Substitutions in a nanobody directed at human SPO16

The target was human protein SPO16 homolog (SPO16): MAESGKEKIKWTTTIIISSSLKSYEVATALENRSHKVRYSDSVENGSIIFSLSGVAFLLMDTKECLLSTEEIFLAKIEKFINIHQNSFLVLSAALHGPEEWKLMFRIQQRFLGCNLRILPVHNTVNAINLMCTIAKTTSKPYIDSICYRMITAKAYIIEQSPVWKTLQKIKLNSDSVNPN

The starting nanobody, numbered sequentially along its chain, was: AVQLQASGGGFVQPGGSLRLSCAASGFSFSSYAMGWFRQAPGKEREFVSAISNSGSSTFYADSVKGRFTISRDNSKNTVYLQMNSLRAEDTATYYCAKDSWEIVYTKVEDEYDYWGQGTQVTVSS

Structure prediction before any mutation:
Amino acid sequence: MAESGKEKIKWTTTIIISSSLKSYEVATALENRSHKVRYSDSVENGSIIFSLSGVAFLLMDTKECLLSTEEIFLAKIEKFINIHQNSFLVLSAALHGPEEWKLMFRIQQRFLGCNLRILPVHNTVNAINLMCTIAKTTSKPYIDSICYRMITAKAYIIEQSPVWKTLQKIKLNSDSVNPN
Amino acid sequence: AVQLQASGGGFVQPGGSLRLSCAASGFSFSSYAMGWFRQAPGKEREFVSAISNSGSSTFYADSVKGRFTISRDNSKNTVYLQMNSLRAEDTATYYCAKDSWEIVYTKVEDEYDYWGQGTQVTVSS
Repeated sequence: MAESGKEKIKWTTTIIISSSLKSYEVATALENRSHKVRYSDSVENGSIIFSLSGVAFLLMDTKECLLSTEEIFLAKIEKFINIHQNSFLVLSAALHGPEEWKLMFRIQQRFLGCNLRILPVHNTVNAINLMCTIAKTTSKPYIDSICYRMITAKAYIIEQSPVWKTLQKIKLNSDSVNPN
Repeated sequence: AVQLQASGGGFVQPGGSLRLSCAASGFSFSSYAMGWFRQAPGKEREFVSAISNSGSSTFYADSVKGRFTISRDNSKNTVYLQMNSLRAEDTATYYCAKDSWEIVYTKVEDEYDYWGQGTQVTVSS
């Protein structure tokens, strides 16, 4: 619906979401906020990528992390930060008590000096508001162009860029995208 | 030239089944997601189903979930729609469409750049 008399500008962007989050509350809510949401089988489970802002979020449930071995969740985080230059870990828990703090500290210690920021959240609304605020504040970094982020998604950066259409015709994009 | 050839429509009684096929050519089929849309007379075209480029992930409109199954055969460059338990409200022209982007998929119609000619499905008692 247009609000022609108010000069209101509503920020919208492109978001690539892992297939693992398809039809989950977080994905539905982002769609309902009029963002261009696309899905990919080729991104890490739990990924939410704001391609135009150059920030990527890995959504992890703290209970699942605590039930998993340390090696497994640390390896997942390591893989994520090696792909995404501006990485955020969204740790979800209804209550962040001593076990959740211990987990957070262990992750911070392991990735000391890496470009990883940890965001403790209590629910889906909290997560969405935080991710969108960060992405809006950080929007349009040139380094998130298709040339640097091809591994996980080729999508929306390119829809607004004739450069991607040219690169798709050149084998470089096929060779630089190792999705599976 | 991208070509999408939809087939398999016809007349069927309520509760019946049909299988639609869409043969694709002119592009790297296995790199792109595919979708099915439908349009009943006097109504806007609506999303039915989508399938990721590998075939491992699917979307369904709520109105068809549990009754329709999308699949693809990347060796034959073909996407299918198995329609079971058909109802009168499923009567429409069904279109297959190609996503404009590699390796992502969506239920948003505007993201599809090439469209088949459509095949008619009529469900009548």

All structures and changes in binding were computed predictions, and none was checked by experiment.

(1) The first mutant combined p.Tyr32Thr in CDR1 with p.Ser57Lys in CDR2 and was predicted to be severely damaging relative to its parent, the starting nanobody. Binder Tyr32 had made no steady contact, whereas Ser57 had hydrogen-bonded to target Ser19 and Asp41. The mutant could not be placed reliably on the target. A long lysine may fit poorly where a small hydroxyl served, although neither substitution was tested alone. The parent was retained.

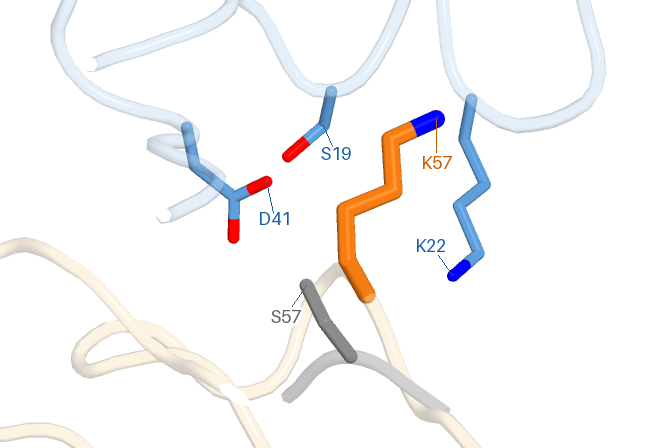
The p.Ser57Lys site, with the old side chain in gray, the new one in orange, and target Ser19, Lys22 and Asp41 in blue. The close-ups each come from a single predicted structure, whose polar contacts are dashed; some don't hold up in repeat predictions, and the text doesn't count them.

(2) Together, p.Thr58Gly in CDR2 and p.Tyr105Trp and p.Glu111Ala in CDR3 were expected to reduce affinity greatly and were discarded. In the parent, the Thr58 backbone had hydrogen-bonded to target Lys22. Binder Tyr105 had hydrogen-bonded to target Ser19, paired backbones with Tyr39 and rested against Lys22, Tyr39 and Ser40. Binder Glu111 had formed salt bridges with target Lys36 and Arg38, which alanine cannot make. No dependable complex emerged, and the loss could not be apportioned.

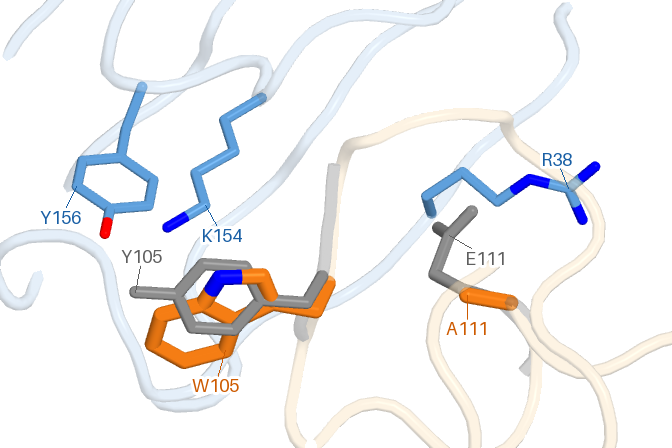
Substitutions p.Tyr105Trp and p.Glu111Ala with target Arg38, Lys154 and Tyr156, the parent overlaid on the mutant pose.

(3) Pairing p.Ser57His with p.Lys107Glu in CDR3 was predicted to be highly damaging, so the parent stayed. The mutant, whose binding geometry was uncertain, lacked both the serine that bonded to target Ser19 and Asp41 and the lysine that formed a salt bridge with target Glu31. Crowding by histidine, repulsion between the glutamates, or both may have been responsible.

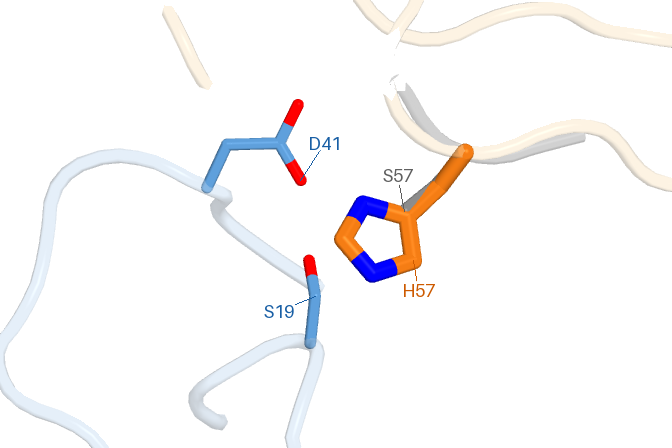
Substitution p.Ser57His with target Ser19 and Asp41, the parent overlaid on the mutant pose.

(4) The CDR3 substitutions p.Ser100Thr, p.Trp101Tyr and p.Glu111Asp were jointly predicted to be advantageous, and this mutant became the parent. Binder position 100 made no steady contact before or after, and Tyr101 lay against target Arg38 as tryptophan had. The shorter Asp111 kept the salt bridges to target Lys36 and Arg38 but no longer packed against the latter. Binder Ser56 also lost its hydrogen bond to target Asp41. These contacts did not explain the gain.

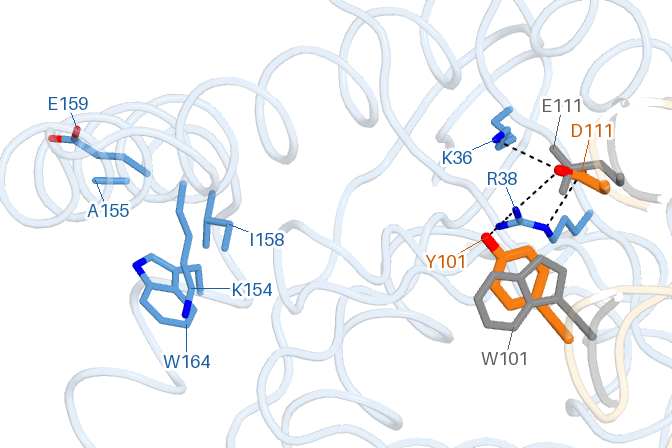
Substitutions p.Trp101Tyr and p.Glu111Asp, with target residues including Lys36, Arg38, Ile158 and Trp164.

(5) On its own, p.Tyr105His was expected to reduce affinity sharply and was not kept. The model gave no trustworthy placement for this mutant. Histidine is smaller and more polar than tyrosine, and it probably could neither reach target Ser19 nor cover Lys22, Tyr39 and Ser40 as well.

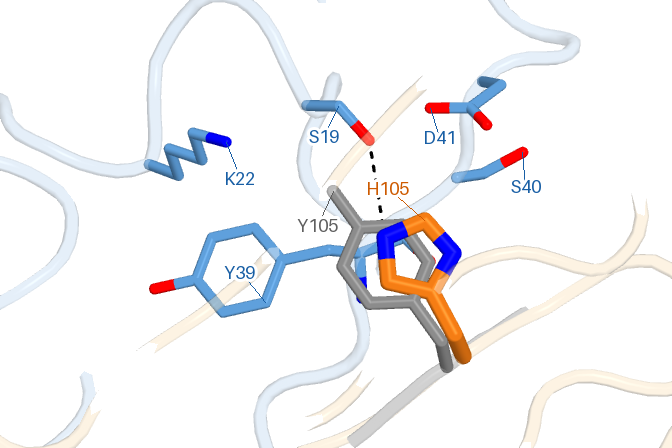
Substitution p.Tyr105His with target Ser19, Lys22, Tyr39, Ser40 and Asp41.

(6) Combining p.Ser52Gly in CDR2 with p.Asp111Glu was predicted to be very damaging, and both were dropped. No bound arrangement was well supported. Glycine removed the hydroxyl of a serine that had bonded to target Asp41, while glutamate lengthened the acid paired with target Lys36 and Arg38. Because Glu111 had made those same salt bridges in the starting nanobody, the loss of Ser52 was a plausible, though unisolated, cause.

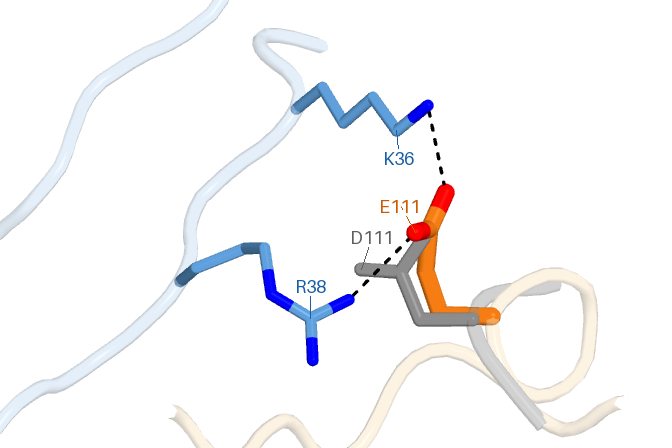
Substitution p.Asp111Glu with target Lys36 and Arg38, the parent overlaid on the mutant pose.

(7) For p.Tyr105Trp with p.Asp111Glu, a large reduction in affinity was expected, and the parent was unchanged. The mutant's position on the target remained unresolved. Tryptophan is bulkier than tyrosine and lacks its hydroxyl, so it may have suited the site between target Ser19, Lys22 and Tyr39 poorly. This agreed with mutant 2, but both mutants also altered binder position 111.

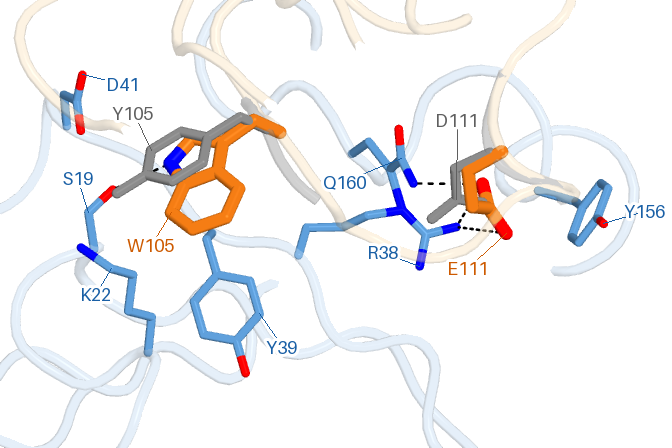
Substitutions p.Tyr105Trp and p.Asp111Glu with target residues including Ser19, Lys22, Arg38 and Tyr39, the parent overlaid on the mutant pose.

(8) The charge reversal p.Lys107Asp was predicted to be strongly damaging and was rejected. It removed the binder's salt bridge to target Glu31, and the complex could not be modelled with confidence. An acid here would probably be repelled by that glutamate, an inference also consistent with mutant 3.

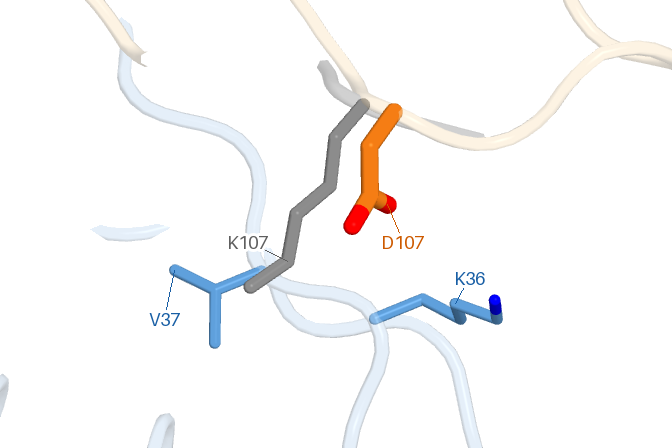
Substitution p.Lys107Asp with target Lys36 and Val37, the parent overlaid on the mutant pose.

(9) In CDR3, p.Val108Tyr was expected to enhance affinity and was carried forward. Valine had made no lasting contact, whereas tyrosine lay against target Lys36 and Val37 and hydrogen-bonded to the Val37 backbone. Its greater reach probably let the loop engage more of this target strand. Binder Ile103 also gained contact with target Ser42, and binder Asp110 formed a salt bridge with target Lys36.

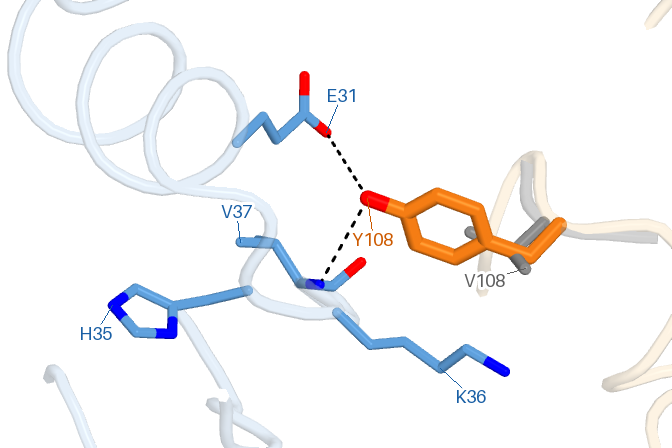
Substitution p.Val108Tyr with target Glu31, His35, Lys36 and Val37, the parent overlaid on the mutant pose.

(10) The CDR3 substitution p.Glu102His was predicted to be severely damaging and was set aside. The backbone of binder Glu102 had hydrogen-bonded to target Thr166, whereas histidine only grazed target Gln160. Binder Tyr101 gained contact with target Tyr156, but binder Ser54, Phe59 and Ile103 lost interactions with target Asp41, Tyr39 and Ser42, respectively. Losses in both CDR2 and CDR3 suggested that the nanobody had shifted on the target.

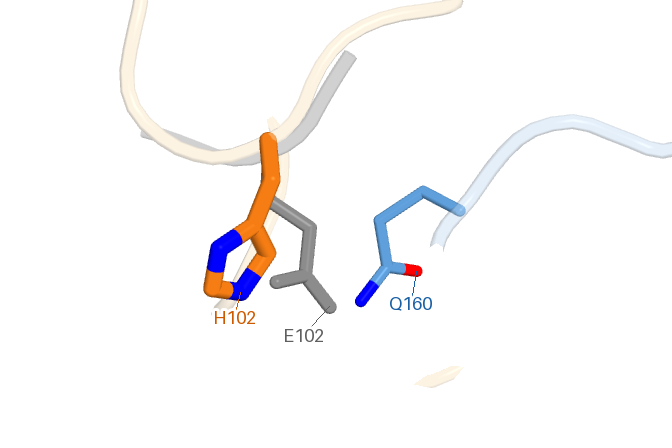
Substitution p.Glu102His with target Gln160, the parent overlaid on the mutant pose.

(11) With p.Phe59His in CDR2 and p.Tyr105Phe, affinity was expected to fall steeply, and neither was adopted. Binder position 59 exchanged contact with target Tyr39 for contact with Lys22. Binder Phe105 kept its backbone pairing and packing with target Tyr39 but lost the Ser19 hydrogen bond and the Lys22 and Ser40 contacts. Binder Ile103 also parted from target Ser42. The missing tyrosine hydroxyl may have mattered, although its effect was not separated from that of His59.

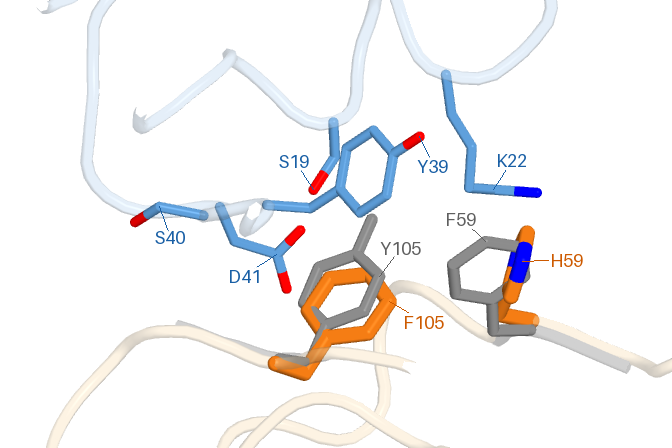
Substitutions p.Tyr105Phe and p.Phe59His with target Ser19, Lys22, Tyr39, Ser40 and Asp41.

(12) The CDR2 pair p.Ser56Arg and p.Phe59Tyr was predicted to be slightly advantageous, making this mutant the parent. Binder Arg56 rested against target Asp41, which serine had only brushed. Binder Tyr59 kept the contact with target Tyr39, added packing against Lys22 and hydrogen-bonded to Glu31, a bond unavailable to the phenylalanine side chain. Loss of the backbone hydrogen bond between binder Thr58 and target Lys22 may have offset part of the joint benefit.

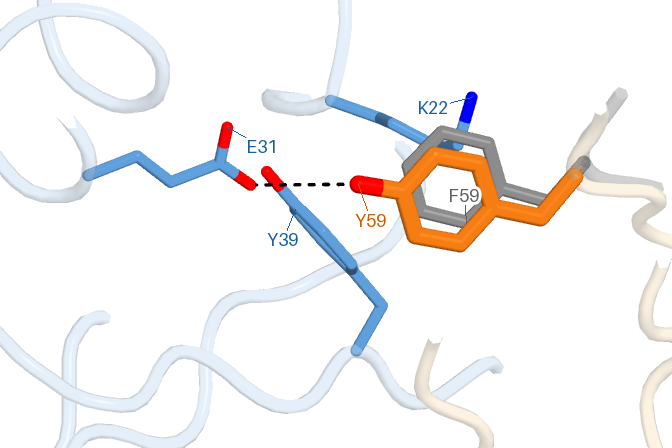
Substitution p.Phe59Tyr with target Lys22, Glu31 and Tyr39.

(13) Substitution p.Ile103Trp was predicted to be tolerated, with essentially no change, and the parent was kept. Tryptophan preserved the backbone hydrogen bond to target Ser40 and the packing against Pro162, but gave up isoleucine's contacts with Ser42, Val163 and Thr166. Binder Tyr101 traded its interactions with target Asn173 for contact with Thr166. New salt bridges from binder Arg56 and Glu102 to target Asp41 and Lys169, respectively, may have balanced the losses.

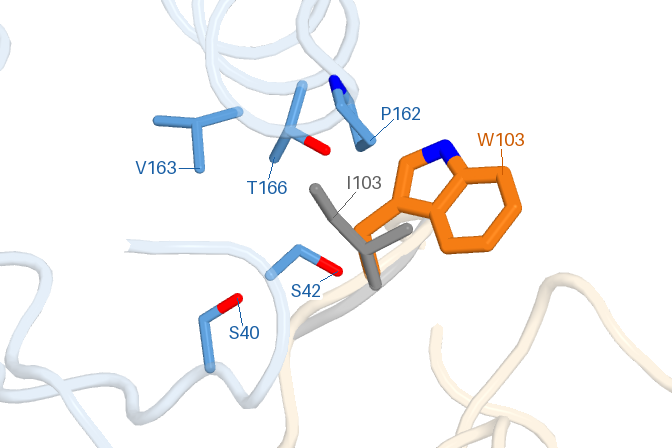
Substitution p.Ile103Trp with target Ser40, Ser42, Pro162, Val163 and Thr166.

(14) Introducing p.Tyr59Arg was expected to leave affinity about the same and did not displace the parent. Arginine formed a salt bridge with target Glu31, hydrogen-bonded to the Val37 backbone and stayed against Tyr39, though not Lys22. Binder Lys107 lost its own bridge to Glu31, suggesting that one cation had replaced another. Binder Thr58 regained its backbone bond to target Lys22, and contact with target Thr166 passed from binder Ile103 to Tyr101.

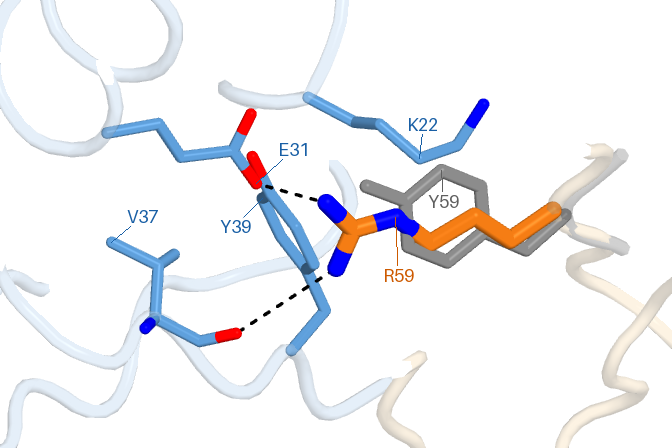
Substitution p.Tyr59Arg with target Lys22, Glu31, Val37 and Tyr39.

Mutant 12 ranked best overall, with a confidently modelled interface and far better predicted binding than the starting nanobody. It carried p.Ser56Arg, p.Phe59Tyr, p.Ser100Thr, p.Trp101Tyr, p.Val108Tyr and p.Glu111Asp, giving the sequence: AVQLQASGGGFVQPGGSLRLSCAASGFSFSSYAMGWFRQAPGKEREFVSAISNSGRSTYYADSVKGRFTISRDNSKNTVYLQMNSLRAEDTATYYCAKDTYEIVYTKYEDDYDYWGQGTQVTVSS

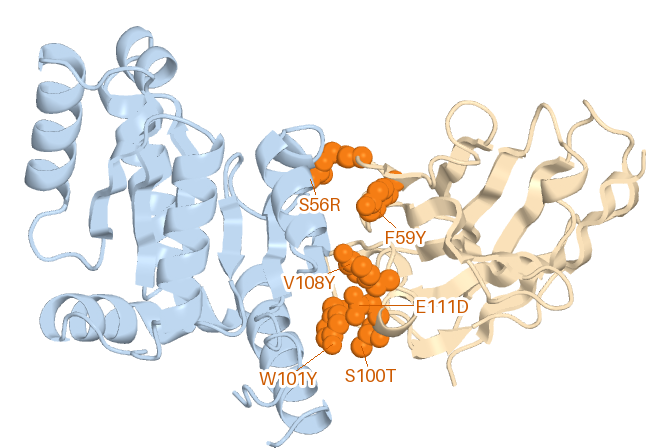
The whole final complex, with the target in pale blue, the binder in pale orange and side chains that differ from the start as orange spheres.

Overall, the predictions favored a CDR3 lying along the target strand from Lys36 to Ser40. At binder position 105 they preferred tyrosine, which combined ring packing with a bond to target Ser19, and at 108 a tyrosine that reached target Val37. Charges were complementary, with binder Lys107 facing target Glu31, and binder Asp110 and Asp111 facing the basic patch of target Lys36 and Arg38. Binder Tyr101, Glu102 and Ile103 engaged the target's helical stretch from Pro162 to Asn173, and position 103 also accepted tryptophan.

In CDR2, the predictions favored small hydroxyl side chains at 52, 54 and 57 around target Asp41, and tyrosine or arginine at 59 to span target Tyr39 and Glu31. They argued against an acid at binder position 107 and histidine at 102 or 105. Replacing binder Ser52 or Ser57, or placing tryptophan or phenylalanine at 105, was also disfavored, although only in combination with other substitutions.